Replacements in a minibinder against an ArsR family regulator

The target is an ArsR family transcriptional regulator from Burkholderiales, possibly one domain of it. Its binding site is a mostly helical, nonpolar surface bordered by polar and charged residues.

Target sequence: MNSDDAVTALAALAQEARLALFRLLVQAGEQGMTVGALASSAGLAMNKTSFHLRTLAHANLVQVLPEGRFVRYVARFDRMHALRDYLGENCCGSNPQACAPGAAQRDAPPQTSTATRGQG

Starting minibinder, 71 residues: MPNGPLSPRELEFFLDFLDAIRETFKLFKRARGISDDAPGSAEVAFSRAEVRAMLPVIAAKFAAKMAARAQ

Co-folded model of the target and the binder:
Amino acid sequence: MNSDDAVTALAALAQEARLALFRLLVQAGEQGMTVGALASSAGLAMNKTSFHLRTLAHANLVQVLPEGRFVRYVARFDRMHALRDYLGENCCGSNPQACAPGAAQRDAPPQTSTATRGQG
Amino acid sequence: MPNGPLSPRELEFFLDFLDAIRETFKLFKRARGISDDAPGSAEVAFSRAEVRAMLPVIAAKFAAKMAARAQ
Repeated sequence: MNSDDAVTALAALAQEARLALFRLLVQAGEQGMTVGALASSAGLAMNKTSFHLRTLAHANLVQVLPEGRFVRYVARFDRMHALRDYLGENCCGSNPQACAPGAAQRDAPPQTSTATRGQG
Repeated sequence: MPNGPLSPRELEFFLDFLDAIRETFKLFKRARGISDDAPGSAEVAFSRAEVRAMLPVIAAKFAAKMAARAQ
């Protein structure tokens, strides 16, 4: 998994409702869940649930398993292993101190570049 | 199916990982001035550039959760 793949996967998870759906699928394991069960468990409308699940599928985070009249989704654990390994090894770089427990104690937002300093 | 079964320990790690992501979303929403209680807060999505900025924050929060379990 490269940086673009990791960003694609995390962008699909970067929405609170979509993350909640994916969490349900992780808990369901290899059995997965139908769209209706996911919508009911998450308290979401069916159309919103289907849209979010398609977004997760486009990011290769879930498998779509047609099951007669129903569609079942299963989390792709191989993709989750790859993403975990990427973040554990690549986002910390060779510097474990960047990922030390104390690094997350401040509640200040990260100091990202601002648009006012952009150049063309 | 390419997936193998998850062990209980692996499941705990993945749930912690997802929690680290959720906490990072809340931090970035807060930076935009969007509270957790705001209408449509759960529907907020982030651009690829914003997600790329989240990567080190997610990694740090996940590492903190793993360190807490080692206690």

All structures and outcomes here come from computed predictions, not measurements. Each mutant is built on and compared with the current lead, which is initially the starting design.

What does E to Q at position 10 do to affinity, given that this glutamate in the binder's first helix rests against target H81? It has no discernible predicted effect. Q10 only grazes H81, which suggests that neither the charge nor the closer contact matters much.

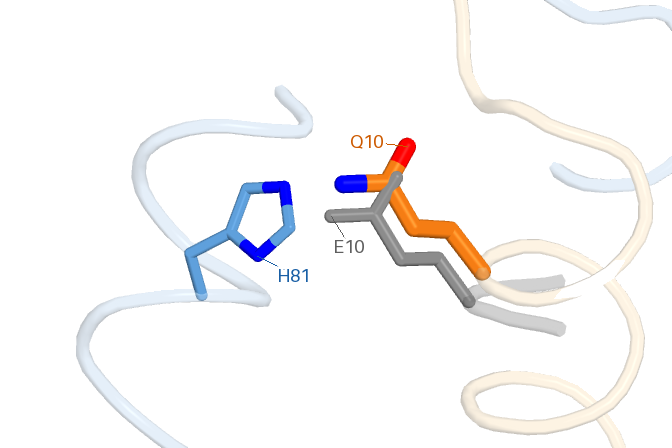
E to Q at position 10 beside target H81, with the old side chain gray, the new one orange and the target blue. The close-ups each come from a single predicted structure, whose polar contacts are dashed; the description keeps to bonds found in a majority of the models.

Loop residue L6 touches target F77, while R48 in the second helix touches target V7 and hydrogen bonds to T8 and the D4 backbone. Is L to I at position 6, with R to V at position 48, bad news for binding? No, the prediction is neutral. I6 keeps F77 and V48 keeps only V7. The lost hydrogen bonds may be dispensable, or offset by changes such as a new one between binder E10 and target H81.

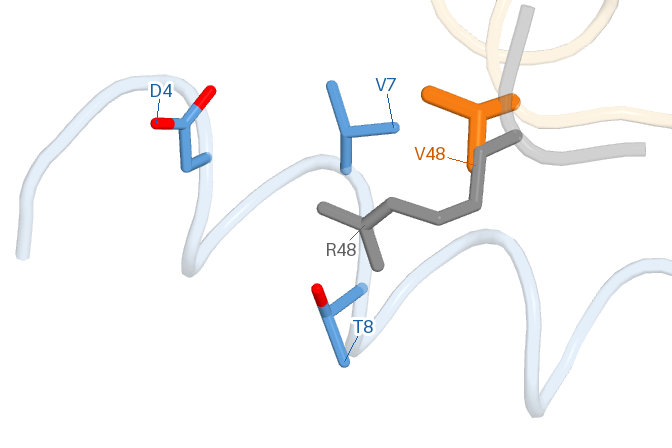
R to V at position 48, with target D4, V7 and T8.

Should I expect A to Q at position 60, where the second helix just brushes target A98, to leave binding intact or change it? Expect it to stay intact. Q60 brushes target C99 instead, and the longer side chain apparently finds little to hold.

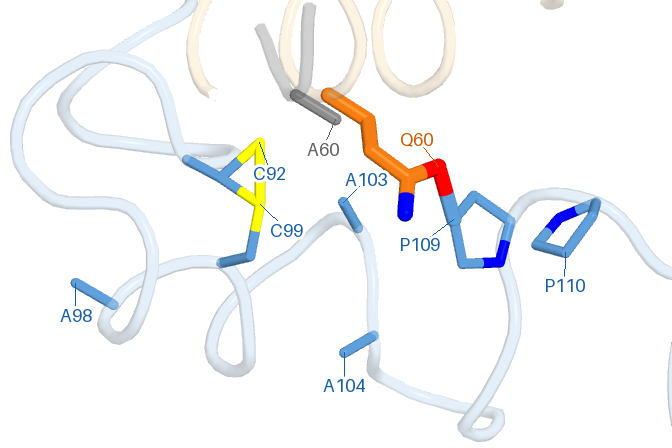
A to Q at position 60, with target residues including C92, A98 and C99.

Might G to N at position 4, a loop glycine in faint contact with target E30 and F77, make a poorer binder? No, predicted binding is similar. N4 only skims E30, so this position seems peripheral.

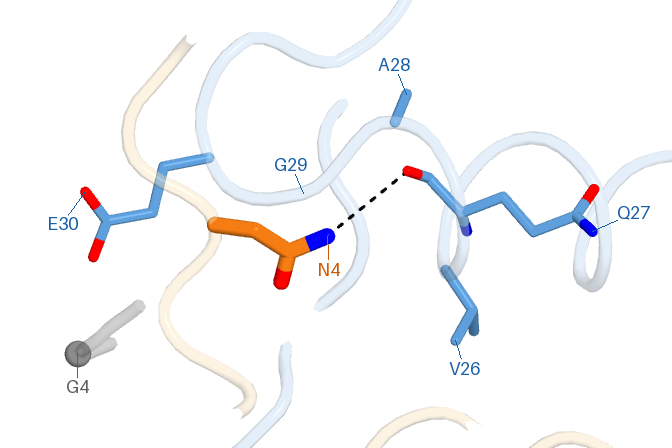
G to N at position 4, with target V26 through E30 and the old binder laid onto the new pose.

R52 in the second helix hydrogen bonds to target S3, forms a salt bridge with D4 and lies against V7. How does R to K at position 52 affect affinity? Computed affinity is about the same. K52 keeps only the V7 contact, so the polar links seem to add little, perhaps because water competes for them.

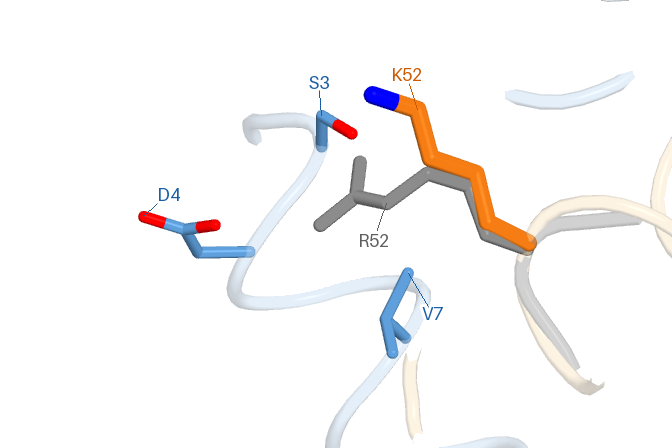
R to K at position 52, with target S3, D4 and V7.

Is I to V at position 58, where the second helix meets target L10, bad news for binding? No, good news: predicted binding rises, and this mutant becomes the current lead. V58 touches both L10 and L87 of the target. Binder F17 and L18 gain target M80, binder F14 trades target R84 for F77, and binder F46 loses target A14. Valine is still nonpolar but one carbon smaller, which may let the helices settle better.

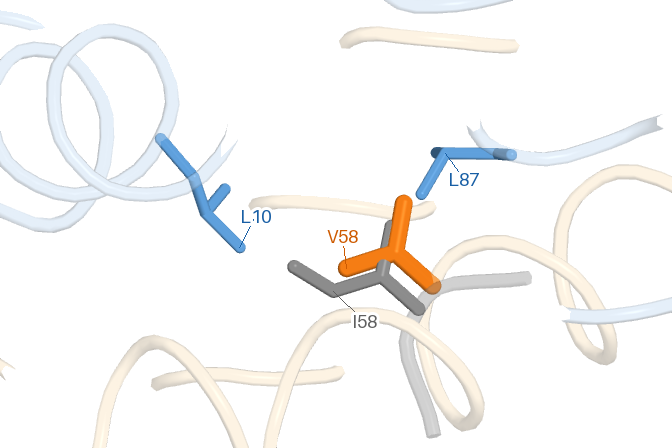
I to V at position 58, with target L10 and L87.

In the first helix, E10 now only grazes target H81, and F25 lies against target A14, Q15, E16 and L19. Should I expect E to L at position 10, with F to N at position 25, to preserve binding or change it? The prediction is that they preserve it, although the pose shifts. L10 of the binder rests on H81, while N25 touches A14 and hydrogen bonds to the backbone of target L13. Gains may balance losses, but the two replacements cannot be judged separately.

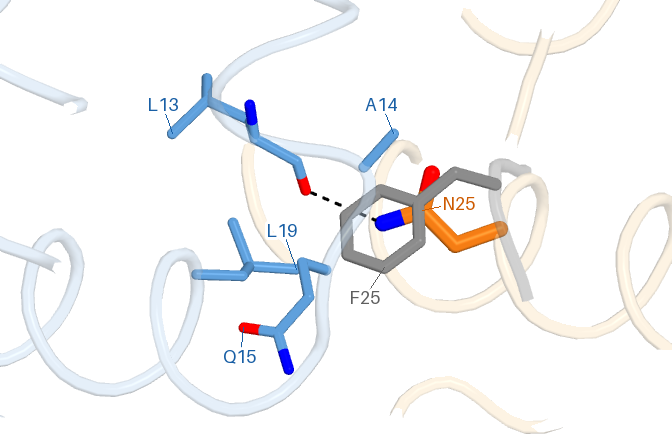
F to N at position 25, with target L13, A14, Q15 and L19 and the old binder laid onto the new pose.

Midway along the first helix, L18 sits among target L19, F22, R23, V26 and M80, and binder D19 forms a salt bridge with R23. Might L to M at position 18, with D to Q at position 19, weaken binding? No, similar binding is expected. M18 keeps all those neighbors except M80, while Q19 has no lasting partner. Methionine seems a fair nonpolar substitute, and the salt bridge looks dispensable in this pairing.

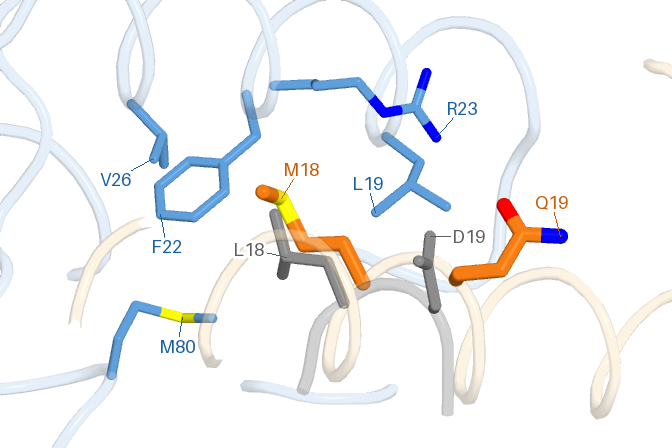
L to M at position 18 and D to Q at position 19, with target L19, F22, R23, V26 and M80.

What is the effect of M to Q at position 66, a second-helix residue with no stable target contact? Predicted affinity shows no discernible change. Q66 also stays unengaged, which probably explains why its polarity is tolerated.

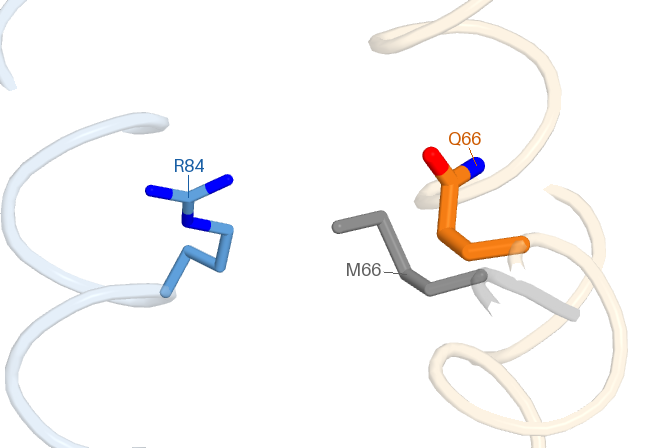
M to Q at position 66, with target R84.

Is it bad news to change F to I at position 25, where the ring lies against target A14, Q15, E16 and L19? No, modelled binding improves, and this becomes the current lead, with V58 retained. I25 keeps all but L19. In the binder's connecting loop, A42 gains a backbone hydrogen bond with target A17, and E43 takes over from A42 in bonding to Q15, although binder D36 nears the like-charged target E16. A compact nonpolar side chain may help the loop seat itself; the small but polar asparagine, tried alongside another replacement, brings no such benefit.

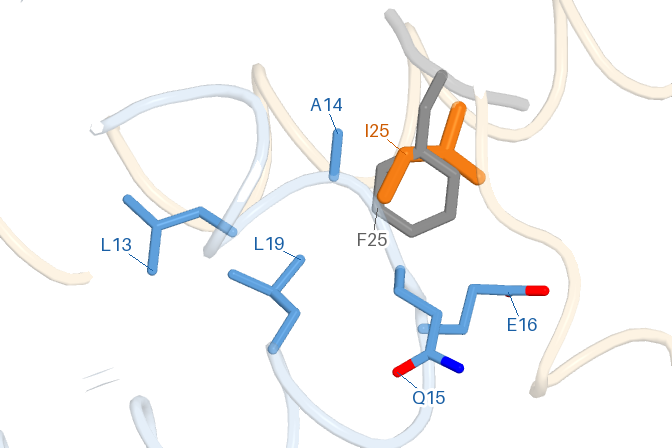
F to I at position 25, with target L13, A14, Q15, E16 and L19.

Should I expect S to T at position 47, a loop residue without a lasting target partner, to alter binding? No, it is predicted to stay intact. T47 has no partner either, so its extra methyl group presumably goes unused.

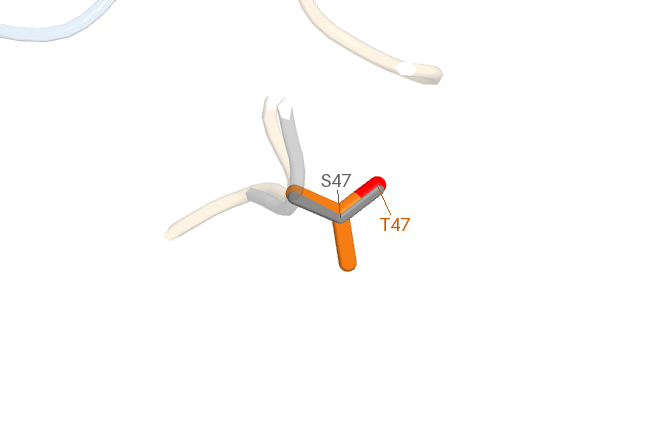
S to T at position 47, with no target residue near enough to draw.

Neither F13 in the first helix nor A45 in the connecting loop holds a target contact. Might F to I at position 13, with A to E at position 45, give poorer binding? No, better binding is predicted, and both replacements join the current lead. I13 reaches target R84, while E45 touches target Q15 and forms a salt bridge with R18. The backbone of binder A42 also regains its bond to Q15. The charge pairing is a plausible contributor, but neither replacement is tested alone.

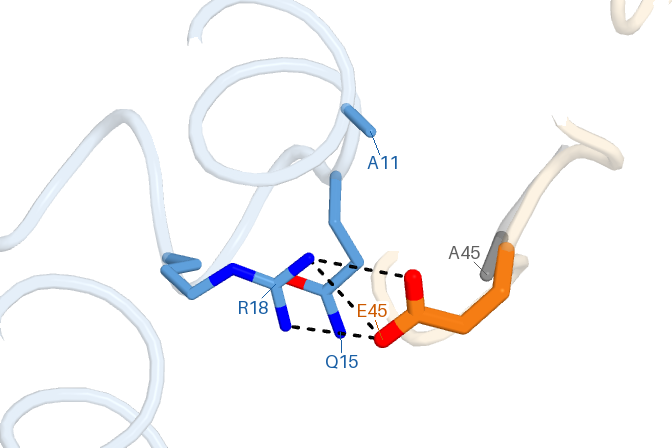
A to E at position 45, with target A11, Q15 and R18.

What happens to affinity with S to F at position 41, a loop serine that lightly brushes target E16? Predicted affinity decreases, so the serine stays. F41 lies against E16, and binder E43 loses its hydrogen bonds to target Q15 while gaining a salt bridge with target K48. The bulky ring may disturb the loop's fit by more than the new contacts repay.

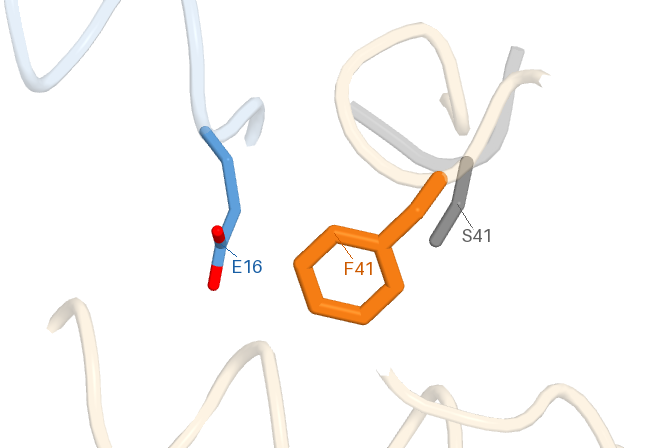
S to F at position 41, with target E16.

Is M to S at position 1 bad news, given that this terminal residue has no stable target contact in the current lead? No, computed binding rises, and this mutant becomes the current lead. S1 makes no stable contact either, and binder K29 loses its packing against target E16. The contacts do not explain the gain.

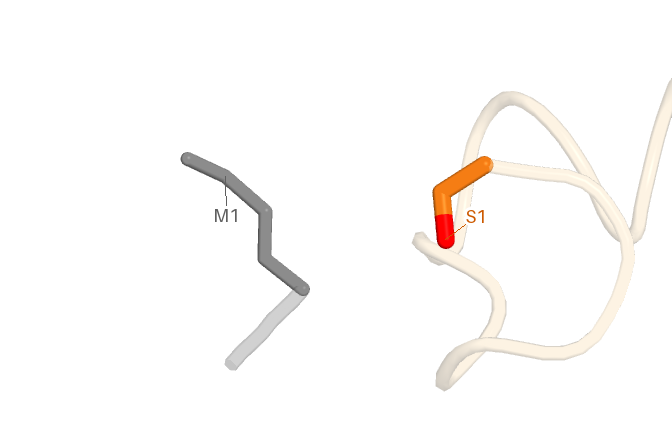
M to S at position 1, with the old binder laid onto the new pose and no target residue near enough to draw.

Should I expect R to E at position 22, where the first helix leans on target L19, to leave binding intact or change it? Expect it to remain intact. E22 keeps L19 and forms a salt bridge with target R23, but also sits near the negative target E16. Attraction and repulsion may cancel.

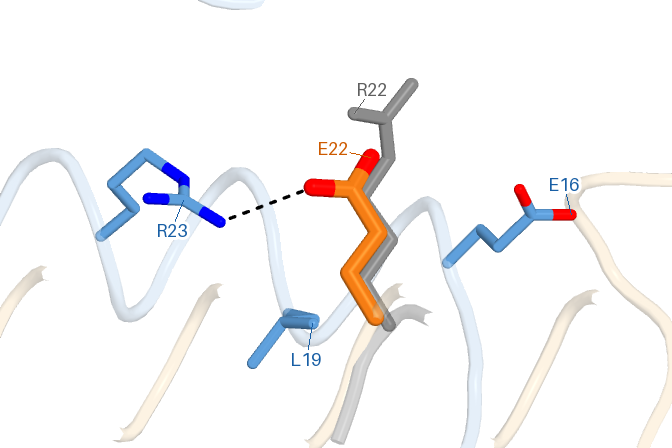
R to E at position 22, with target E16, L19 and R23.

Might F to I at position 14, whose ring in the first helix meets target F77, M80 and H81, weaken binding? No, predicted binding is similar. I14 keeps F77 and H81 and exchanges M80 for target V26. A branched nonpolar side chain seems to serve as well as the ring.

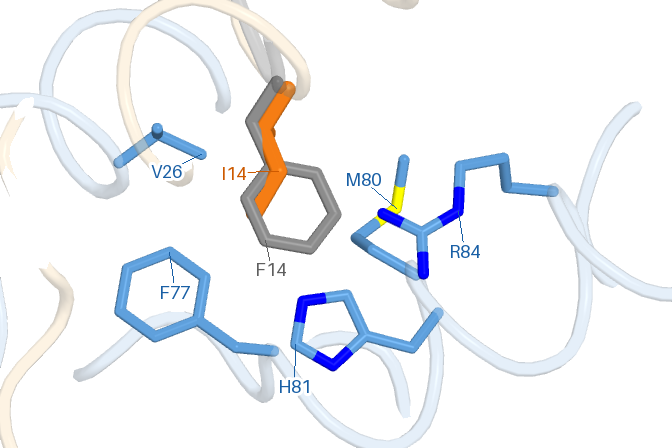
F to I at position 14, with target V26, F77, M80, H81 and R84.

How does L to M at position 6, the loop residue resting on target F77, affect affinity? No discernible effect is predicted. M6 keeps that contact, as isoleucine does, suggesting that several nonpolar shapes fit here.

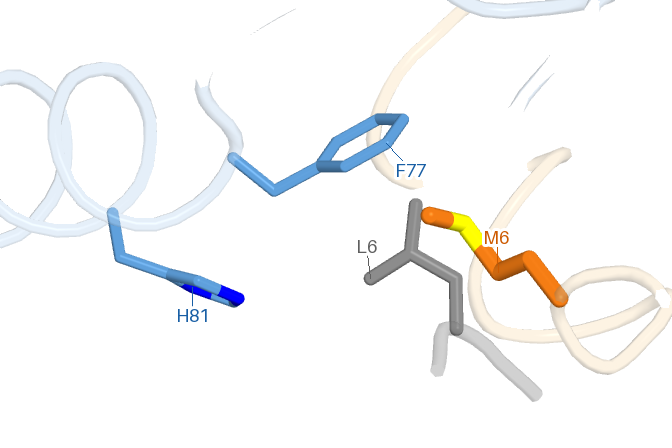
L to M at position 6, with target F77 and H81.

Is L to E at position 18 bad news, with the leucine nestled among target L19, F22, R23 and V26? No, the predicted effect is neutral. E18 loses F22 and V26, but keeps L19 and R23 and forms a salt bridge with the latter. That pairing may make up for the lost nonpolar contact.

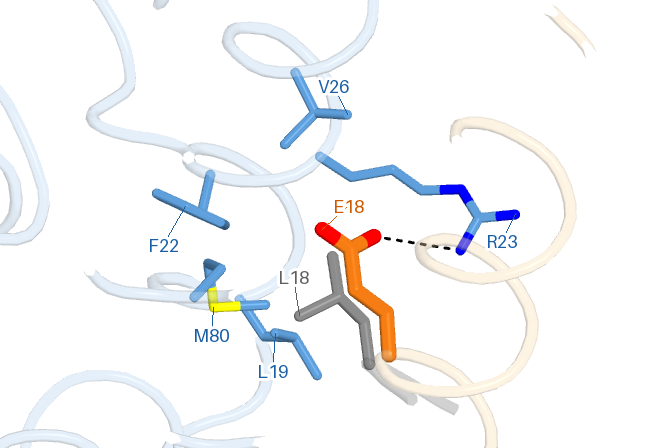
L to E at position 18, with target L19, F22, R23, V26 and M80.

The backbone of loop residue A42 hydrogen bonds to target Q15 and to the backbones of E16 and A17. Should I expect A to H at position 42 to change binding? No, modelled binding holds level. H42 keeps those bonds, and its side chain adds packing and a hydrogen bond with E16. The backbone probably does the main work here.

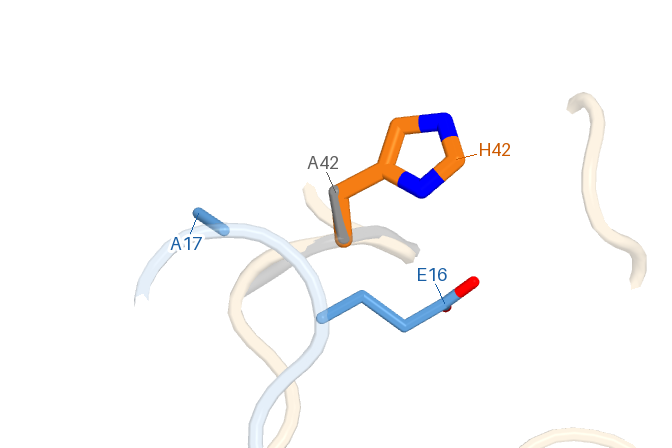
A to H at position 42, with target E16 and A17 and the old binder laid onto the new pose.

Which design ranks best overall? It is the one combining M to S at position 1, F to I at position 13, F to I at position 25, A to E at position 45 and I to V at position 58. It ranks far above the start in predicted binding, and its interface is modelled with confidence.

Its sequence: SPNGPLSPRELEIFLDFLDAIRETIKLFKRARGISDDAPGSAEVEFSRAEVRAMLPVVAAKFAAKMAARAQ

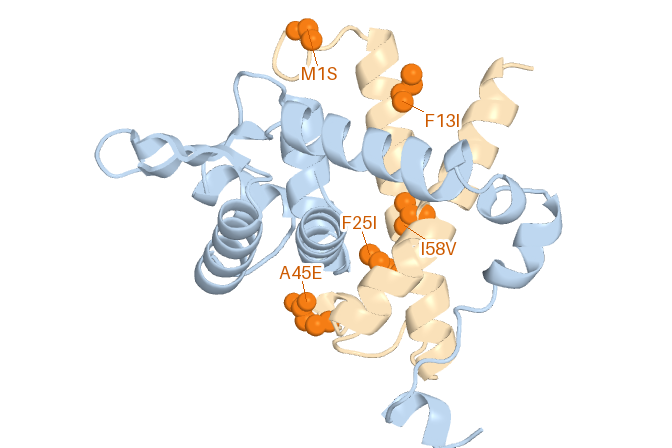
The whole final complex, with the target pale blue, the binder pale orange and the side chains that differ from the start as orange spheres.

What does this target want from a binder? The predictions favor two helices with nonpolar faces. Binder positions 11, 14, 15, 17, 18 and 21 cover the surface around target L19, V26, F77 and M80, while 51, 55 and 58 cover target V7, L10 and L87. Compact branched side chains are favored at 25 (isoleucine) and 58 (valine). Position 14 accepts a ring or a branched chain, and 18 tolerates even glutamate, probably because target R23 is within reach.

They also favor a connecting loop whose backbone bonds to target Q15, E16 and A17, and glutamate at 45 facing target R18, in combination with isoleucine at 13. Serine is preferred to methionine at 1, for no evident reason. The polar links from 19, 48 and 52 appear less important. What the predictions advise against is a bulky ring at 41, which seems to unsettle the loop's hold on target Q15.